# Side-chain replacements in a minibinder against a Kazal-like domain-containing protein

The target was a Kazal-like domain-containing protein from a Marinimicrobia bacterium.

Target sequence: MLVSKIKKYQILFNNIPRTLFVSLLFFGCVDLGRDKCIDEKLIEPNSPCYKIYMPVCGCDGITYSNDCIARISGVTEWSNGECN

Starting binder: DEEEKELKKLIELIKNQIDQVGKEMLKFVKKNLSNASKKQVKELMTKEINAFLRFLLKEVKKDLSAEQFDRVVLVNRAHAKKVIEKQVAKVPD

A model of the two together, with the target as the first chain:
């Protein structure tokens, strides 16, 4: 239930060590190449999509309800079915 | 209703986290990567913010319906794009 979980997320997100996170990701395993999974030009949050649940697994490891949602979220590649 | 109000609160919490990470990344770039071009900074920020957002989305997914999650993803992915553009604009050419 989302209502009972909001305080959990408020606490969790406020305790994320963002400065350390940024430092470690920039110097740790960052590939200097372009993010090839999410194309910002494809991000169109107000574009209409059909609502049929036909899940796809995006290249970002996120399950989307269907390919239309994945595409307007900026995802460039996906496979049929939910992510494992 | 109450569930809708709480979903909007979750969306705003995630937006605020994206905002804060974007500001910290700009500070990091200015201190440590002063020779980087705007294009290089945009690519780095995009990768890092997308990874950070992916982490947050995976944490909240289990408490959301598929329709609620789609909305959280769409809104916050669009917000991340705006934050990247805003912070990159502050990088010297």
């Amino acid at each position: 239930m989302l209502v009972s979980k909001i305080k959990k997320y408020q606490i969790l997100f406020n305790n994320i060590p963002r400065t350390l996170f940024v430092s470690l990701l920039f110097f740790g395993c960052v590939d200097l190449g372009r993010d090839k999974c999410i194309d910002e030009k494809l991000i169109e949050p107000n574009s209409p999509c059909y609502k049929i649940y036909m899940p796809v697994c995006g290249c970002d490891g996120i399950t989307y309800s269907n390919d239309c949602i994945a595409r307007i979220s900026g995802v460039t590649e996906w496979s049929n079915g939910e992510c494992n | 209703d109450e569930e809708e109000k709480e979903l909007k609160k979750l969306i705003e919490l995630i937006k605020n986290q994206i905002d804060q990470v974007g500001k910290e990344m700009l500070k990091f770039v200015k201190k440590n990567l002063s020779n980087a071009s705007k294009k290089q900074v945009k690519e780095l920020m995009t990768k890092e913010i997308n990874a950070f957002l992916r982490f947050l989305l995976k944490e909240v997914k289990k408490d959301l319906s598929a329709e609620q999650f789609d909305r959280v993803v769409l809104v916050n992915r669009a917000h991340a794009k705006k934050v990247i553009e805003k912070q990159v604009a502050k990088v010297p050419d």

All structures and effects on binding were computed, and none was measured experimentally.

## Glutamine 20 to glutamate, glutamate 48 to methionine, arginine 54 to isoleucine

In the starting binder, the initial reference, Gln20 (helix 1) hydrogen-bonded to target Arg18, while Glu48 and Arg54 (helix 2) touched target Leu25 and Asp60/Ile62, respectively. The mutant's modelled interface was essentially unchanged in quality. Met48 added contact with target Phe26, possibly offsetting lost hydrogen bonds to target Arg18, Asp31 and Asp35.

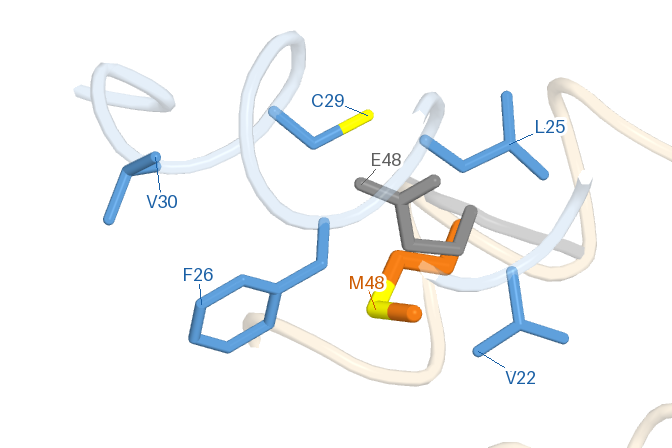
Glutamate 48 (gray) to methionine (orange), near target Leu25 and Phe26 (blue). The close-ups each come from a single predicted structure, whose polar contacts are dashed; the discussion ignores those that don't recur across predictions.

## Leucine 7 to phenylalanine, phenylalanine 28 to glutamate, asparagine 50 to glutamate

On helix 1, Leu7 touched target Leu2 and Phe28 met target Val22 and Phe26; Asn50 (helix 2) hydrogen-bonded to target Asp35. The modelled interface held level. Phe7 and Glu28 kept the same partners, while Glu50 lost the hydrogen bond and approached the like-charged target Asp60, apparently at little net cost.

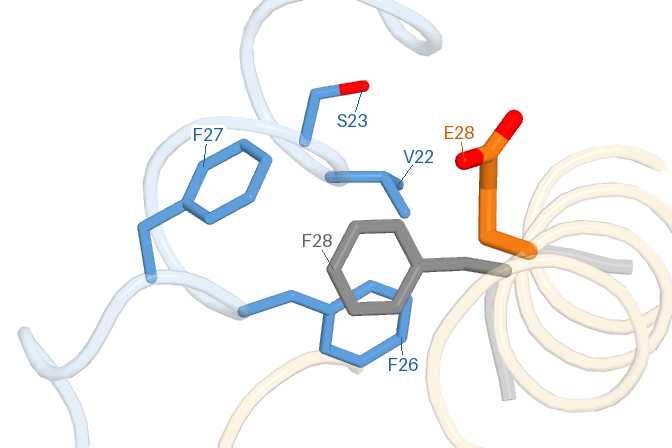
Phenylalanine 28 to glutamate, near target Val22 and Phe26.

## Glutamate 48 to valine, arginine 54 to histidine, aspartate 70 to leucine

Binder Glu48 touched target Leu25, Arg54 lay against target Asp60 and Ile62, and Asp70 (helix 3) hydrogen-bonded to target Ser65. The modelled interface deteriorated sharply. Val48 added target Val22, His54 scarcely reached Asp60, and Leu70 rested on target Tyr64. Losing polar contacts at positions 54 and 70 was a plausible cause, although neither was tested alone.

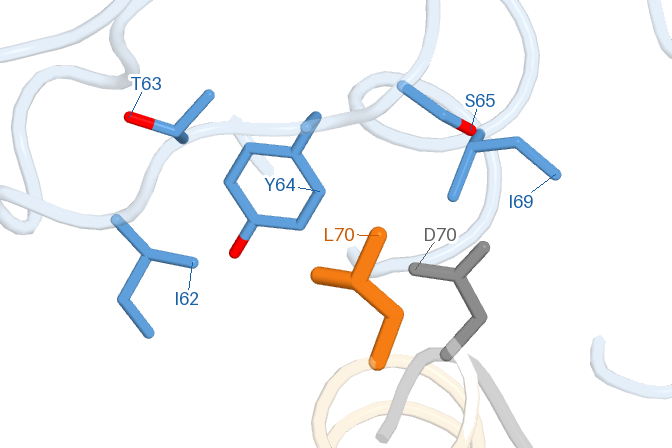
Aspartate 70 to leucine, near target Tyr64 and Ser65.

## Lysine 58 to alanine, arginine 77 to lysine

Lys58 (helix 2) only grazed the target, whereas Arg77 (helix 3) lay against target Ile38 and Ile43 and bonded to Asp60 and Tyr64. A large deterioration of the modelled interface followed. Ala58 made no steady contact. Lys77 kept the Asp60 salt bridge and touched target Ser73 but lost the other partners, suggesting that arginine's broad guanidinium group supplied more than charge.

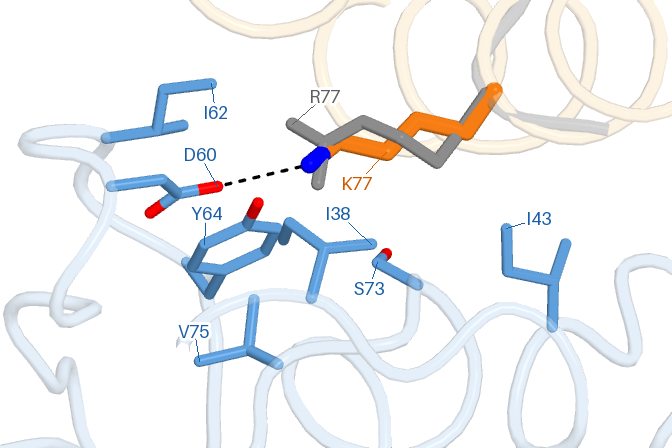
Arginine 77 to lysine, near target Asp60 and Tyr64.

## Leucine 44 to glutamate, glutamate 48 to threonine

These helix 2 residues touched target Leu32 and Leu25, respectively. With both replaced, the modelled interface deteriorated. Thr48 met target Val22, Leu25 and Phe26, and Glu44 also lay against Phe26, where a carboxylate probably suited the nonpolar surface poorly.

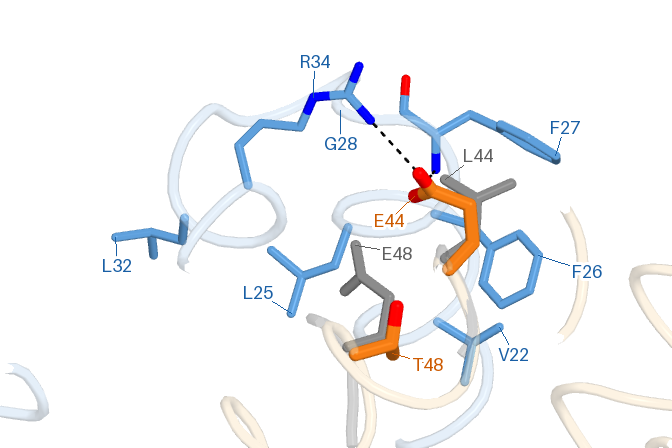
Leucine 44 to glutamate and glutamate 48 to threonine, near target Leu25 and Phe26.

## Glutamine 17 to glutamate, glutamine 20 to leucine

Both helix 1 glutamines hydrogen-bonded to target Arg18, and Gln17 also to the backbone of target Phe13. The modelled interface neither improved nor deteriorated. Leu20 stayed against Arg18, and Glu17 formed a salt bridge with it, perhaps compensating for the lost hydrogen bonds.

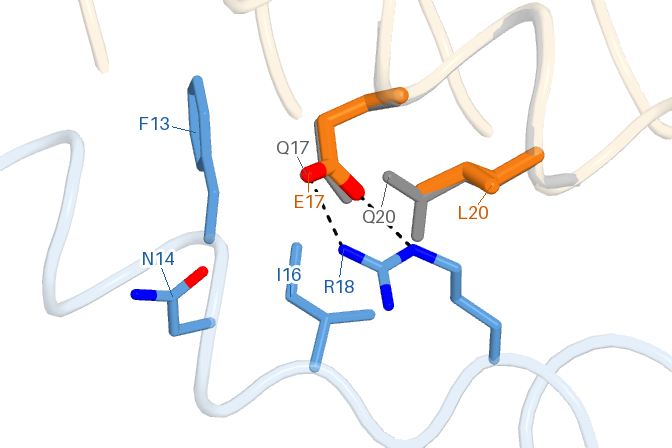
Glutamine 17 to glutamate and glutamine 20 to leucine, near target Phe13 and Arg18.

## Methionine 25 to threonine, leucine 44 to isoleucine, lysine 47 to arginine

Met25 (helix 1) touched target Val22; on helix 2, Leu44 met target Leu32 and Lys47 bonded to target Asp31 and Gly33. The modelled interface fared about the same. Thr25 and Arg47 made only marginal contact, but Ile44 reached target Phe26 and binder Glu48 hydrogen-bonded to its backbone, which may have balanced the losses.

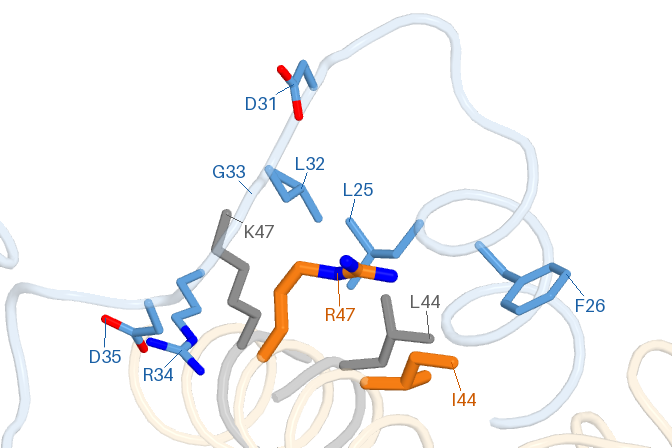
Lysine 47 to arginine and leucine 44 to isoleucine, near target Phe26 and Asp31.

## Phenylalanine 28 to leucine, aspartate 63 to glutamate, arginine 77 to lysine

Binder Phe28 touched target Val22 and Phe26, loop residue Asp63 bonded to target Lys5, Lys8 and Tyr9, and Arg77 engaged target Ile38, Ile43, Asp60 and Tyr64. The modelled interface deteriorated markedly. Leu28 kept only Phe26, Glu63 lost the polar bonds, and Lys77 again missed both isoleucines. The repeated setback implicated lysine 77 without isolating it.

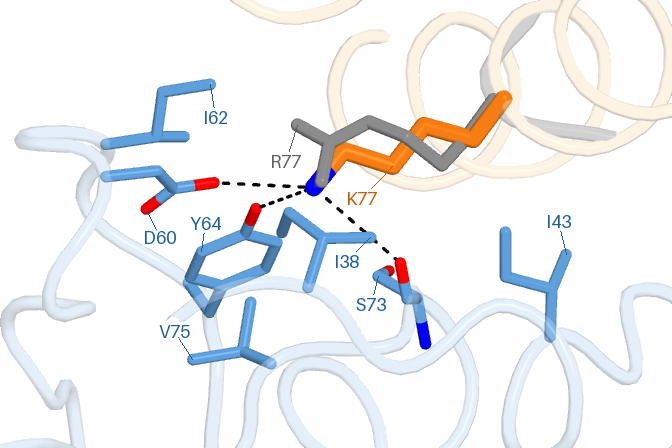
Arginine 77 to lysine, near target Ile38 and Ile43.

## Glutamate 6 to alanine, glutamate 59 to threonine

Glu6 (helix 1) lay against target Leu2, Val3 and Ile6, and the backbone of Glu59 (helix 2) hydrogen-bonded to target Tyr9. The modelled interface improved, and this mutant became the reference. Ala6 retained Leu2 and Val3, Thr59 kept the backbone bond, and binder Glu3 gained contacts with the target's N-terminus. Removing charge from a nonpolar patch may have helped, though either replacement could have been responsible.

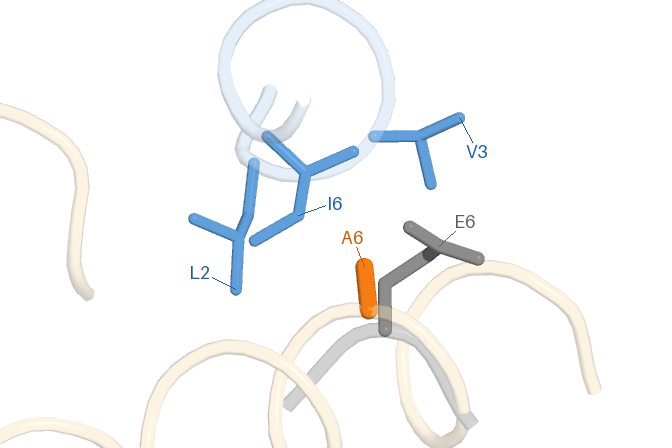
Glutamate 6 to alanine, near target Leu2, Val3 and Ile6.

## Lysine 9 to glutamine, valine 21 to leucine, methionine 25 to threonine

These helix 1 residues touched target Ile6, Arg18 and Val22, respectively. Together the replacements improved the modelled interface and were carried into the reference. Gln9 and Leu21 kept the same partners, Thr25 only brushed Val22, and binder Glu48 gained contact with that valine. Leucine may have fitted better along Arg18, but the contacts offered no clear explanation.

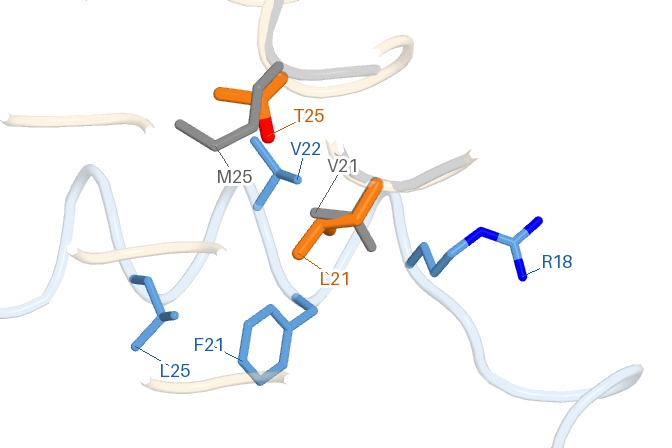
Valine 21 to leucine and methionine 25 to threonine, near target Arg18 and Val22.

## Leucine 13 to glutamine, glutamine 17 to asparagine, glutamate 48 to methionine

Leu13 (helix 1) touched target Tyr9 and Gln10, Gln17 bonded to target Phe13 and Arg18, and Glu48 met target Val22 and Leu25. Here the modelled interface deteriorated greatly. Gln13 left Tyr9 and bonded to the Gln10 backbone, while Met48 touched target Phe21 and Leu25. Asn17, probably too short, lost both hydrogen bonds, a likely contributor.

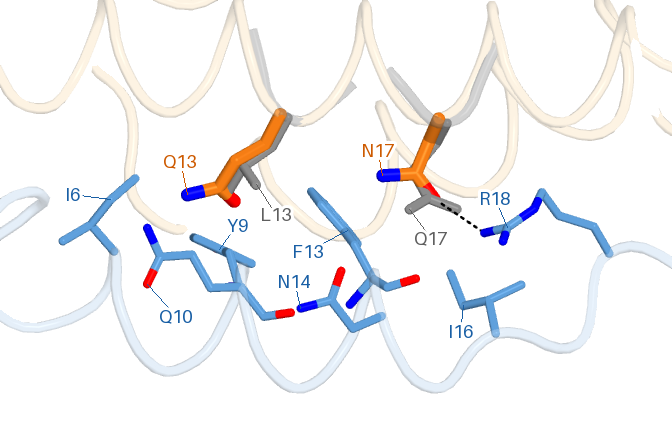
Leucine 13 to glutamine and glutamine 17 to asparagine, near target Gln10, Phe13 and Arg18.

## Glutamate 2 to proline, glutamate 48 to threonine, lysine 61 to arginine

Glu2 (helix 1) and Lys61 (helix 2) skimmed target Val3 and Thr63, respectively; Glu48 touched target Val22 and Leu25. The modelled interface remained comparable to the reference. Pro2 and Arg61 stayed peripheral, and Thr48 exchanged Val22 for target Phe21, apparently an even trade.

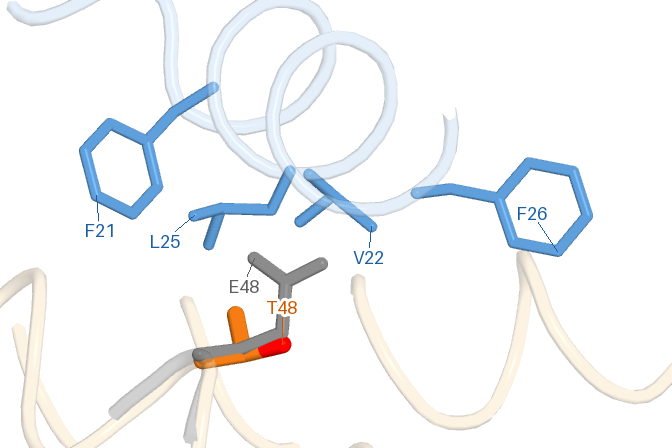
Glutamate 48 to threonine, near target Phe21 and Leu25.

## Glutamate 48 to threonine, leucine 56 to methionine

On helix 2, Glu48 met target Val22 and Leu25, and Leu56 met target Phe13. The modelled interface showed no clear gain or loss. Thr48 again touched target Phe21 and Leu25, and Met56 retained Phe13, suggesting that either hydrophobic side chain served there.

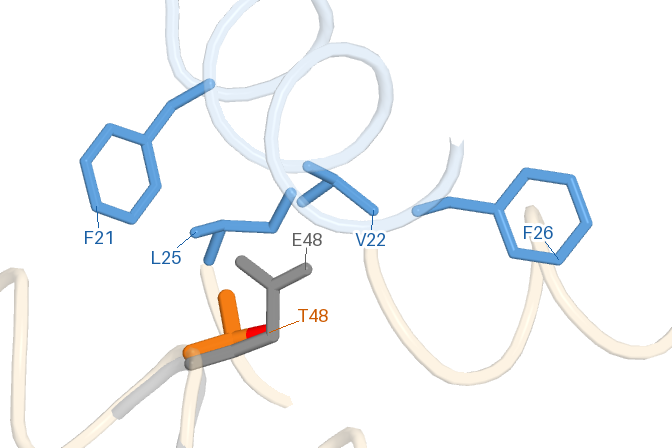
Glutamate 48 to threonine, near target Phe21, Val22 and Leu25.

## Glutamate 43 to methionine, alanine 51 to methionine, leucine 74 to phenylalanine

Glu43 and Ala51 (helix 2) touched target Arg34 and Phe21, respectively; Leu74 (helix 3) lay on target Pro45, Ile72 and Ser73. This mutant's modelled interface deteriorated severely. Met43 shifted to target Leu32 and Met51 to target Leu25, while Phe74 exchanged Ser73 for target Glu44. Added bulk may have disturbed the fit.

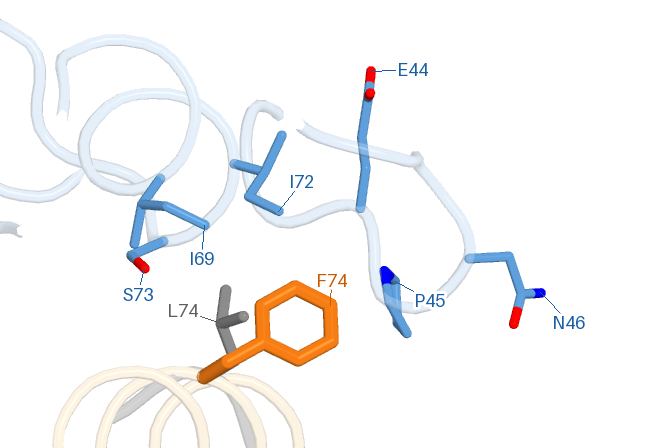
Leucine 74 to phenylalanine, near target Pro45 and Ile72.

## Leucine 13 to phenylalanine, leucine 21 to methionine, glutamate 24 to serine

On helix 1, Leu13 touched target Tyr9 and Gln10, while Leu21 and Glu24 met target Arg18, the latter through a salt bridge. The modelled interface deteriorated. The new phenylalanine added target Phe13 and Asn14, and Met21 added target Phe21, but losing the salt bridge with Ser24 possibly outweighed these gains.

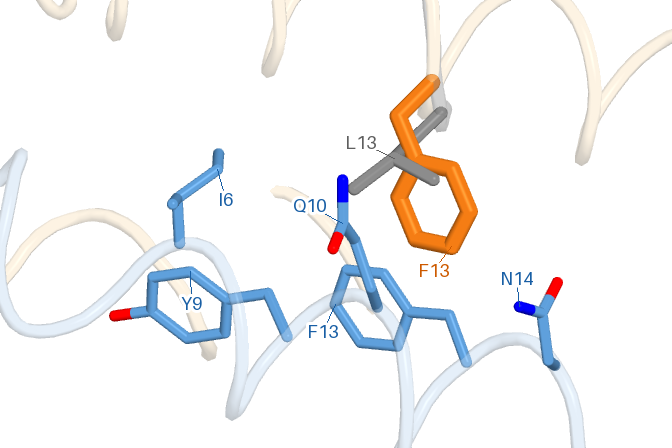
Leucine 13 to phenylalanine, near target Tyr9, Gln10 and Phe13.

## Leucine 10 to asparagine, glutamate 24 to proline, aspartate 63 to methionine

Leu10 (helix 1) covered target Leu2, Ile6 and Tyr9, Glu24 paired with target Arg18, and Asp63 bonded to target Lys5 and Tyr9. Deterioration of the modelled interface was large. Asn10 made little contact, Pro24 had no steady partner, and Met63 lost the polar bonds. Each could have contributed, and proline may also have distorted the helix.

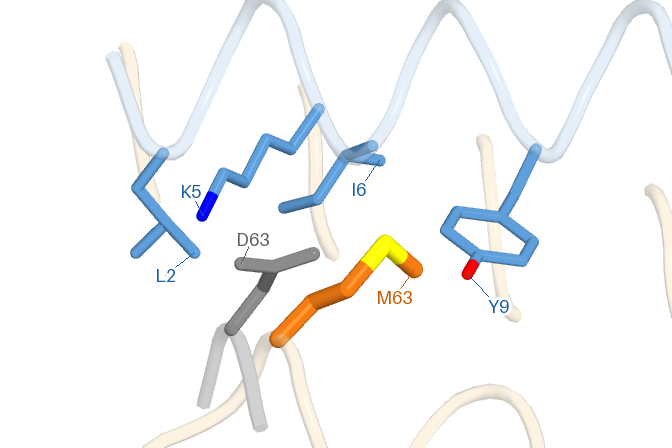
Aspartate 63 to methionine, near target Lys5 and Tyr9.

## Isoleucine 14 to phenylalanine, glutamate 24 to leucine, leucine 64 to tyrosine

Ile14 (helix 1) grazed target Phe13, Glu24 paired with target Arg18, and loop residue Leu64 touched target Leu2. The modelled interface deteriorated. Phe14 settled against Phe13, Tyr64 retained Leu2, and Leu24 touched target Arg18, Thr19 and Val22. The missing salt bridge was again a possible cause, as were contacts lost at the target's N-terminus.

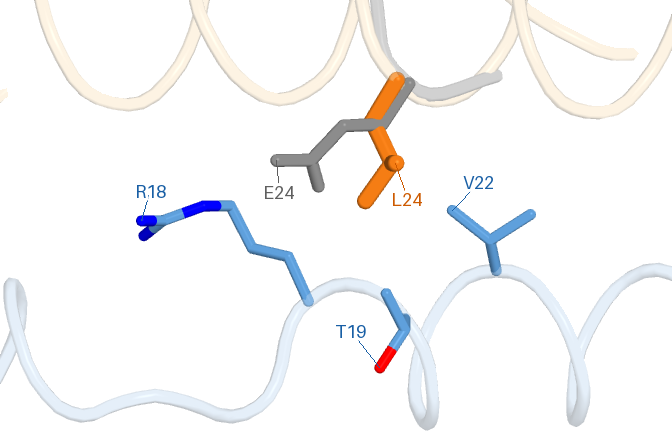
Glutamate 24 to leucine, near target Arg18, Thr19 and Val22.

## Leucine 56 to methionine, alanine 66 to proline

Binder Leu56 touched target Phe13, and Ala66 (helix 3) touched target Tyr53. The modelled interface stayed on a par with the reference. Both contacts persisted, and proline was probably tolerated because it sat near the start of the helix.

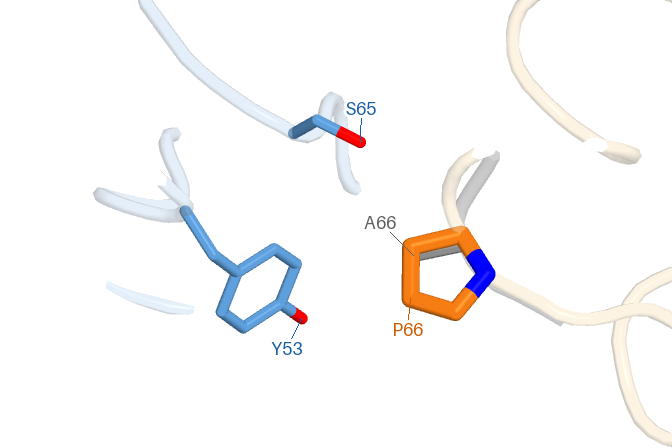
Alanine 66 to proline, near target Tyr53 and Ser65.

## Alanine 66 to proline, lysine 81 to arginine

On helix 3, Ala66 met target Tyr53, while Lys81 touched target Ile43 and bonded to the backbone of target Glu40. The replacements left the modelled interface about level. Pro66 kept its contact, and Arg81 added a hydrogen bond to the Ile43 backbone, seemingly worth little.

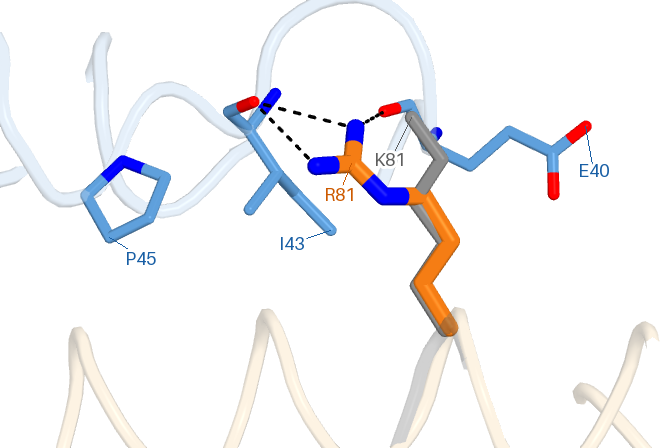
Lysine 81 to arginine, near target Glu40 and Ile43.

## The final binder and what the predictions favored

The best design combined glutamate 6 to alanine, lysine 9 to glutamine, valine 21 to leucine, methionine 25 to threonine and glutamate 59 to threonine. Its modelled interface improved on the start and was predicted with confidence.

Final binder: DEEEKALKQLIELIKNQIDQLGKETLKFVKKNLSNASKKQVKELMTKEINAFLRFLLKTVKKDLSAEQFDRVVLVNRAHAKKVIEKQVAKVPD

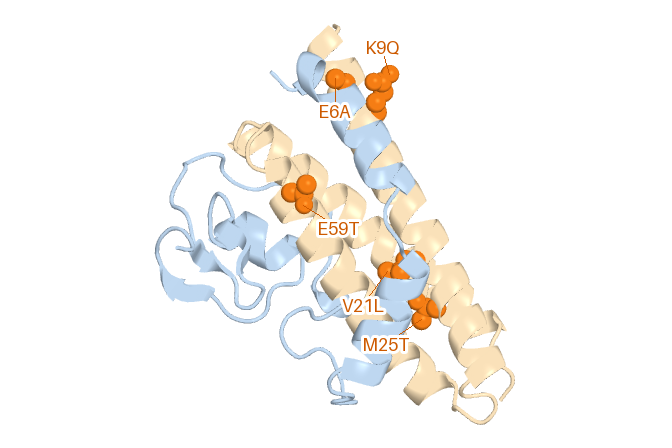
The final complex, with the target pale blue, the binder pale orange and the replaced side chains as orange spheres.

Because replacements always came in groups, preferences at single positions remained inferences. Along the target's N-terminal helical region, the predictions favored small, uncharged Ala6, leucines at binder positions 10, 13 and 21, and leucine or methionine at 56. They also favored specific polar partners: Gln17 for target Arg18 and the Phe13 backbone, Glu24 for target Arg18, and Asp63 for target Lys5 and Tyr9. On helix 3, they favored Asp70 at target Ser65, Leu74 against target Pro45 and Ile72, and Arg77 spanning target Ile38, Ile43, Asp60 and Tyr64.

Binder positions 20, 48 and 66 accepted some variation. The predictions argued against lysine at 77, a shorter side chain at 17, polar residues at 10 and 13, negative charge at 44, added bulk at 51 and 74, and removal of the carboxylate at 24, 63 or 70.